Client: The target is a DUF4625 domain-containing protein from Bacteroides: MRNLCKKGAGILLAVLCLSACSDSKSNYPGEYVGFEKMTATYTFSKTAEDQDISIKIIAAEKQDKDREVTLAGKWKPGEQPAFRLMDTKVIIPAKKKSATARIRFFPRQMKQNTEVRIICSPKDKNVKQTQLTLKLVVK

The starting minibinder is: QEEIEETLQRMRELQEYVRELEQEPEEEWQEQGAANVSDEELRQQRPQMERNYGQFLQGLLEERLREQ

The predicted pose of the binder on its target:
């Protein structure tokens, strides 16, 4: 029973990977630089103090050189930003597979539940951008 | 064992998120930070971003399975 469920899950993931089979297969997953997750949810009290939350930038493989990425934050039209990127240029050091970046949130400025998108743009243009969607819940 | 289940959960979340994005209306979002990234460019690149992340997750899953 459990093996059948695992095989089923593998089949679903293979469909997603088949859509990527048209790409050149060199150094996969070694070319991935970006976020561990596509989405994350943070919940704040409406009266909470400003607070920093760290997000992780990862690489699939270590390299012998530093790798720089830049971060941009996007928020919905018509809303005030309730966040600030405290680190906008982040370096994954040589021989390491990760680095962190700080995002400052301002819960008292959040008038409603909302969404922020963080875009990671590696300096190496051969490495593709990635996105992390932050779902912000205010209660 | 828990790492494998966590990776599978991220794969399921990717599928659901992709479906949500396909239904998203076109909008121009506001921006801060060092990179200037247009929303149209992001929409055009999104299928490749999703494929790259999916391939990363599949590689991670295979590595975890080998360690068992």
């Amino acid at each position: 029973m459990r093996n059948l469920c695992k095989k089923g899950a593998g089949i679903l993931l293979a469909v997603l990977c088949l859509s990527a089979c048209s790409d050149s297969k060199s150094n996969y997953p070694g070319e991935y630089v970006g976020f561990e997750k596509m989405t994350a949810t943070y919940t704040f009290s409406k009266t909470a103090e400003d607070q920093d939350i760290s997000i992780k930038i990862i690489a699939a493989e270590k390299q012998d050189k530093d790798r720089e990425v830049t971060l941009a934050g996007k928020w919905k039209p018509g809303e005030q930003p309730a966040f600030r990127l405290m680190d906008t240029k982040v370096i994954i050091p040589a021989k390491k597979k990760s680095a962190t970046a700080r995002i400052r949130f301002f819960p008292r400025q959040m008038k409603q539940n909302t969404e922020v998108r963080i875009i990671c743009s590696p300096k190496d243009k051969n490495v593709k951008q990635t996105q992390l969607t932050l779902k912000l819940v205010v209660k | 064992q828990e790492e494998i289940e966590e990776t599978l959960q991220r794969m399921r979340e990717l599928q659901e998120y992709v479906r949500e994005l396909e239904q998203e209306p076109e909008e121009e979002w506001q921006e801060q930070g060092a990179a200037n990234v247009s929303d149209e460019e992001l929409r055009q690149q999104r299928p490749q971003m999703e494929r790259n992340y999916g391939q990363f997750l599949q590689g991670l899953l295979e590595e975890r399975l080998r360690e068992q």

How does it sit?

Consultant: All structures and binding outcomes here are computed predictions, with no experimental measurement behind them. A short binder strand, residues 30 to 32, pairs backbone to backbone with target G73 and W75. Beside it, binder W29 rests against target K74 through P77, E115 and R117. The binder's helices bring Y17 and Y53 to the surface around target M38, and F56 to target Y32, I58 and A60. Each round makes substitutions in the incumbent, the best binder so far.

Client: What about E31Q with Q32E? Binder E31 forms a salt bridge with target K74, while Q32 hydrogen-bonds to the target backbone at F83 and L85.

Consultant: The pair is predicted to be harmless, and the incumbent stays. Q31 hydrogen-bonds to K74, while E32 keeps the L85 bond but loses F83. The preserved strand pairing may explain the tolerance.

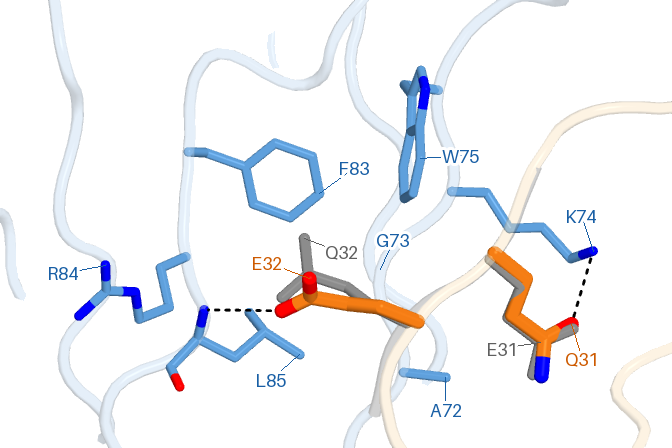
E31Q and Q32E near target K74, F83 and L85, with old side chains gray, new ones orange and target residues blue. In every panel, a dashed line is a polar contact in that particular model; only those that persist from model to model count as bonds in the text.

Client: And E24W with L61I? E24 forms a salt bridge with target R117; L61 has no consistent target contact.

Consultant: They are predicted to weaken binding. No reliable pose emerges, so blaming the lost charge pair is only an inference.

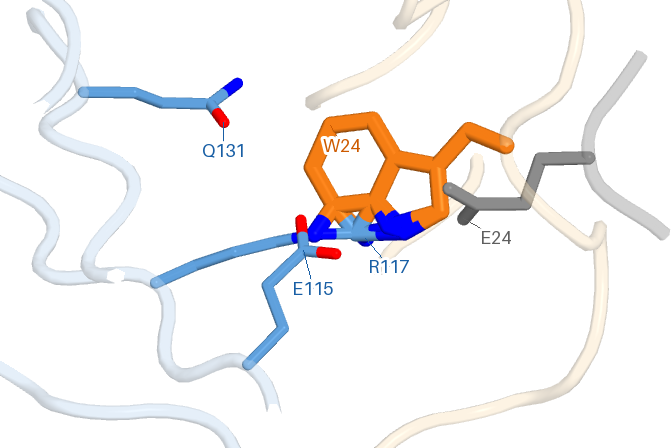
E24W near target E115 and R117.

Client: M11N and Q48R? Only Q48 has a steady partner, target K128.

Consultant: This is expected to reduce affinity. The binder's placement is uncertain, though arginine might repel that lysine.

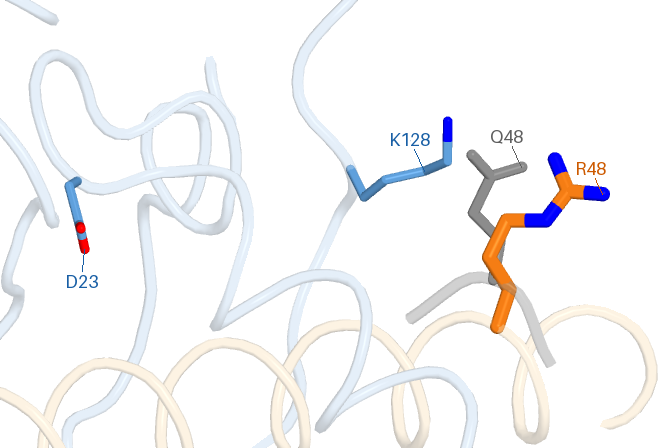
Q48R near target D23 and K128.

Client: How about E28I and Y53N? E28 grazes target P77. Y53 lies against target Y32 and E36 through M38, hydrogen-bonding to the E36 backbone.

Consultant: That is a large predicted loss, with no dependable pose. Asparagine is probably too small and polar to cover the tyrosine's patch.

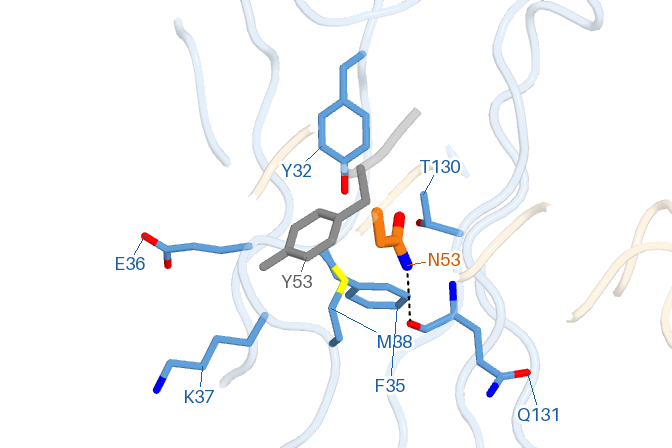
Y53N near target Y32, E36 and M38.

Client: Q15E with Y17N? Q15 has no regular partner; Y17 contacts target M38 and T39 and hydrogen-bonds to Q131 and T133.

Consultant: The modelled interaction gets weaker, and its geometry is unresolved. Removing the ring may cost packing against M38.

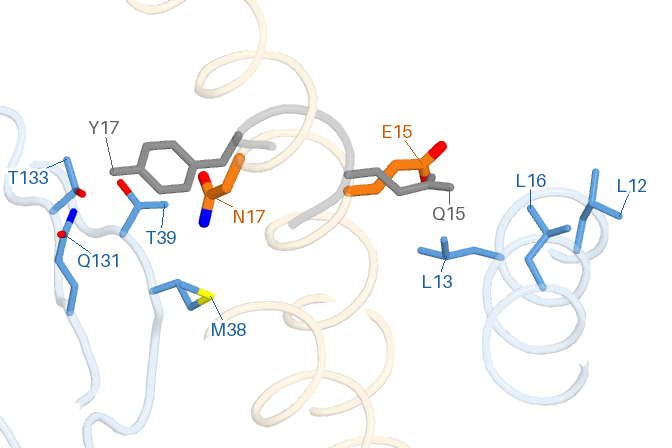
Q15E and Y17N with target M38, T39, Q131 and T133.

Client: What of M11F, E28M and Y53W? Of these, only Y53, by target Y32 and M38, makes substantial contact.

Consultant: The set is predicted to be very harmful. The binder cannot be placed reliably. Tryptophan might fit poorly and lacks tyrosine's hydroxyl, but the other substitutions could contribute.

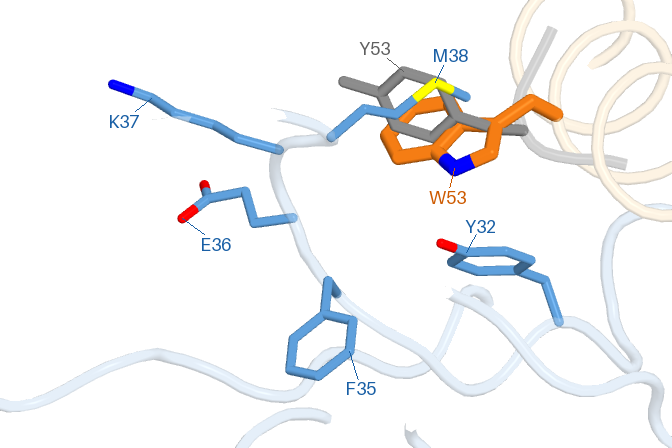
Y53W near target Y32, E36 and M38.

Client: L14V, Q30V and A35M? L14 touches target M38, Q30 pairs with target W75 and bonds to the K76 and E79 backbone, and A35 skims target T70 through A72.

Consultant: Affinity is expected to fall sharply, and no trustworthy pose remains. Valine's side chain cannot hydrogen-bond, which may matter at position 30.

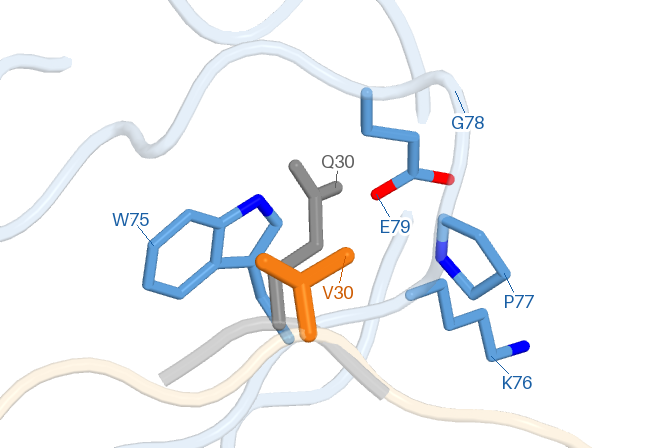
Q30V near target W75, K76 and E79.

Client: And D39Q with Y53L? D39 forms a salt bridge with target K74, and Y53 bonds to target E36.

Consultant: They are predicted to weaken binding greatly. With no clear pose, the missing charge and the missing aromatic side chain are both plausible causes.

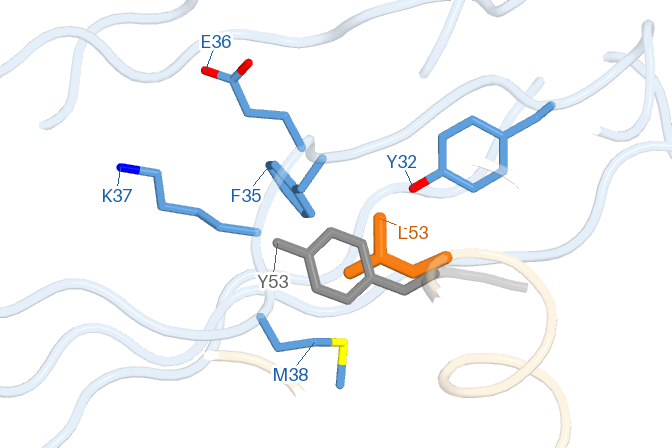
Y53L near target Y32, E36 and M38.

Client: E28L and D39E, at the positions by target P77 and K74?

Consultant: A predicted loss follows, so the starting design is still the incumbent. Placement is again uncertain. Glutamate's extra length might misalign the salt bridge, or the binder loop might disfavor leucine.

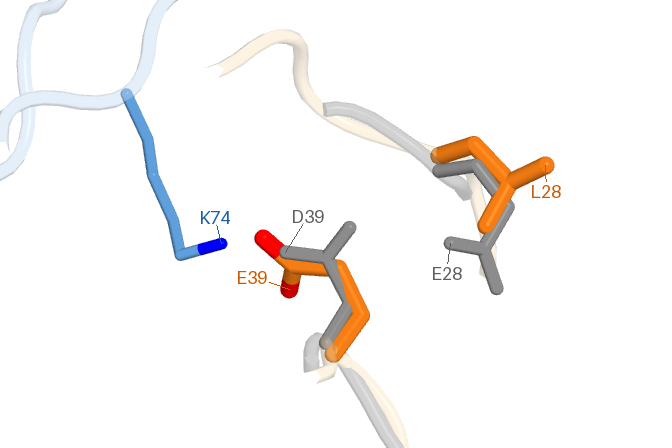
E28L and D39E with target K74.

Client: What about L21M and Q30N? L21 brushes target R117; Q30 lies against target W75 and P77.

Consultant: The modelled interaction gets much stronger, making this the incumbent. N30 keeps the W75 pairing and the bond to target K76, while M21 still only brushes R117. A shorter amide may suit this strand edge, but the contacts do not explain the gain: binder L14 even loses target M38, and Y17 loses target T133.

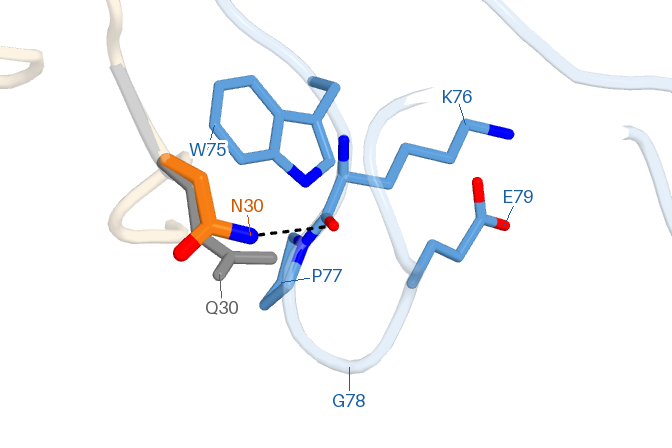
Q30N near target W75, K76 and P77.

Client: Y17V with Y53M? Both tyrosines touch target M38, and they hydrogen-bond to target Q131 and E36, respectively.

Consultant: The pair is predicted to be harmful and is dropped. Both replacements still reach M38, but those hydrogen bonds vanish, suggesting that nonpolar contact alone serves this patch less well.

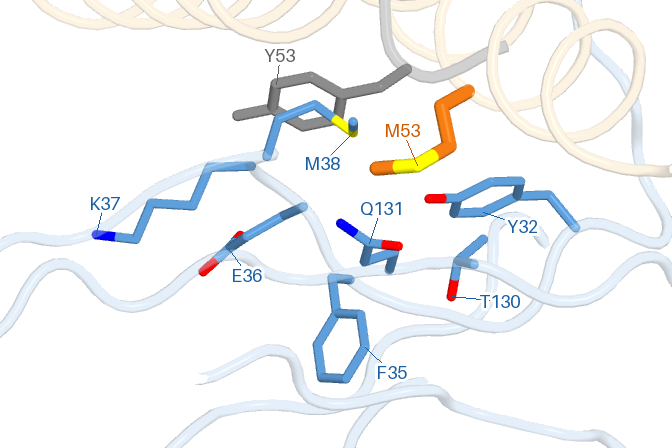
Y53M near target Y32, M38 and T130.

Client: A34S and A35S? A34 makes a backbone bond with target L71, and A35 lightly touches the same strand.

Consultant: Predicted binding is about unchanged, and the incumbent stands. S34 loses that bond, while S35 meets target I119 and bonds through its backbone to Q129, perhaps compensating.

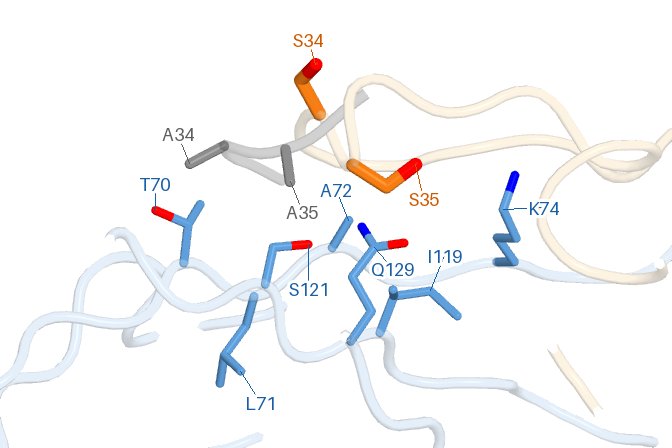
A34S and A35S near target L71, I119 and Q129.

Client: R10L with E31Q? R10 now only grazes target E36 and K37; E31 has its salt bridge with target K74.

Consultant: These are expected to enhance affinity, and both carry forward. L10 settles against K37, and Q31 stays against K74 without the charge pair. E31Q appeared earlier in a neutral round, so leucine meeting the lysine's hydrocarbon stem may be responsible, though neither substitution is isolated.

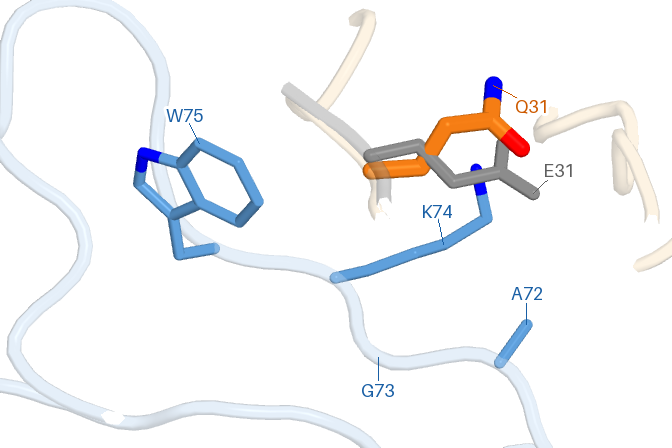
E31Q near target A72 and K74.

Client: Q15F and E24Q? Q15 has no steady partner, while E24 pairs with target R117 but lies near the target's acidic E115.

Consultant: They are predicted to be harmless, but are not kept. F15 finds no stable contact, and Q24 hardly reaches either residue. Losing an attraction and a repulsion together may even out.

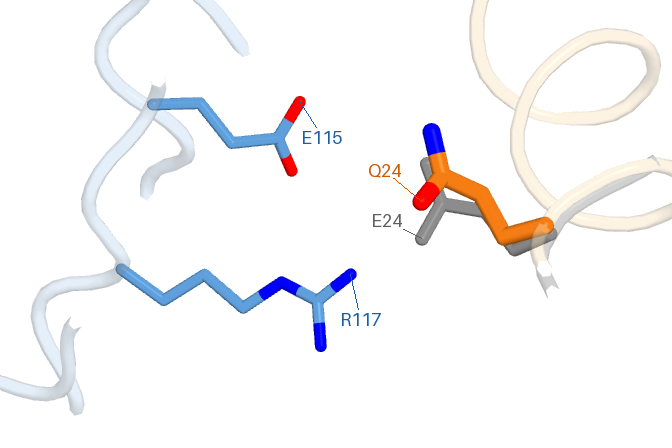
E24Q near target E115 and R117.

Client: How about Y17H, A35R and E50Y? Y17 contacts target M38, T39 and Q131, A35 skims target A72, and E50 lacks a consistent contact.

Consultant: They are predicted to strengthen binding and join the incumbent. H17 lies against target M38, T39 and T133, and Y50 also reaches M38. Binder M21 now rests on target R117, and R46 hydrogen-bonds to Q131. Fuller coverage of M38 may outweigh placing R35 near the target's like-charged K125.

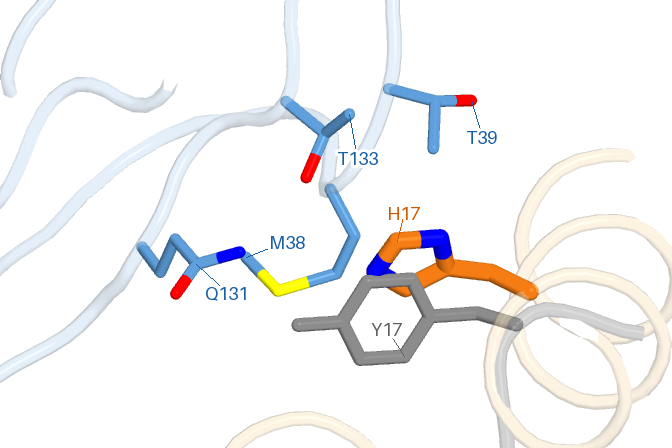
Y17H near target M38, T39 and T133.

Client: G33Y with E41R? G33 lightly touches target L71, A72, L85 and T88; E41 has no regular target contact.

Consultant: The predicted loss is large, so the incumbent holds. Y33 only grazes A72, and R41 finds no steady partner. The binder shifts, separating W29 from target P77 and breaking the bonds from Q31 and Q32 to target K74 and F83. Glycine's small size or flexibility probably helps the strand seat.

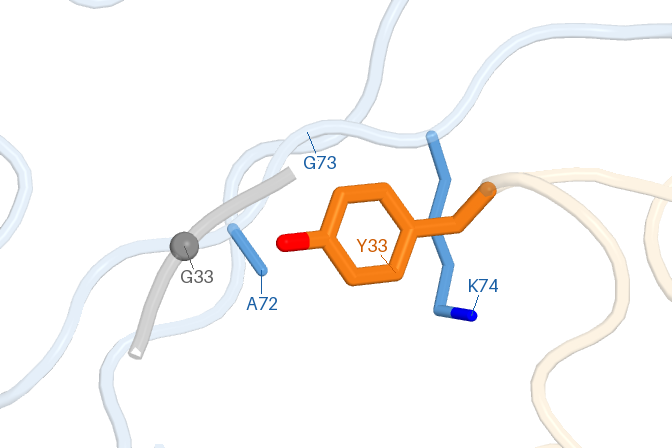
G33Y near target A72, G73 and K74, with the old binder laid onto the new pose.

Client: Which design is best overall?

Consultant: The one carrying R10L, Y17H, L21M, Q30N, E31Q, A35R and E50Y. Its interface is modelled with confidence, and it is predicted to bind far more strongly than the start: QEEIEETLQLMRELQEHVREMEQEPEEEWNQQGARNVSDEELRQQRPQMYRNYGQFLQGLLEERLREQ

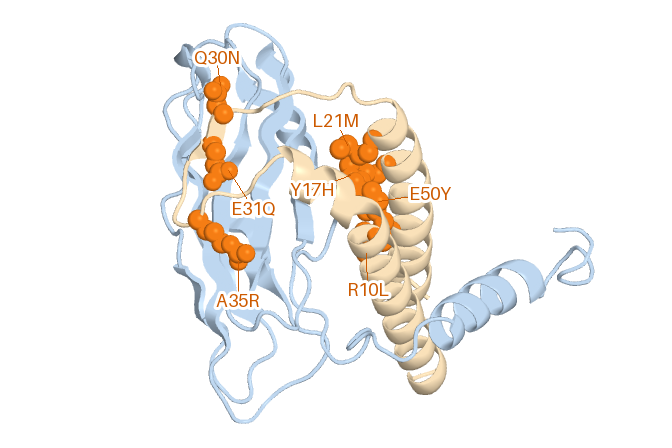
The whole final complex, with the target pale blue, the binder pale orange and side chains that differ from the start as orange spheres.

Client: What does this target want from a binder?

Consultant: The predictions favor a short strand paired with target G73 and W75, carrying amides at binder positions 30 to 32 and flanked by aromatic W29 and tiny G33. Binder D39 supplies a short acid for target K74, with nonpolar V37 and L42 against target K74 and I119. On the helices, they favor rings around target M38, namely H17, Y50 and especially Y53, supported by nonpolar L10, M21 and F56.

They argue against replacing Y53, putting asparagine or valine at 17, valine at 30 or bulk at 33, and altering D39. Hydrophobic residues at 28 also appear only in predicted losses. Because every round combines substitutions, each of these preferences remains an inference.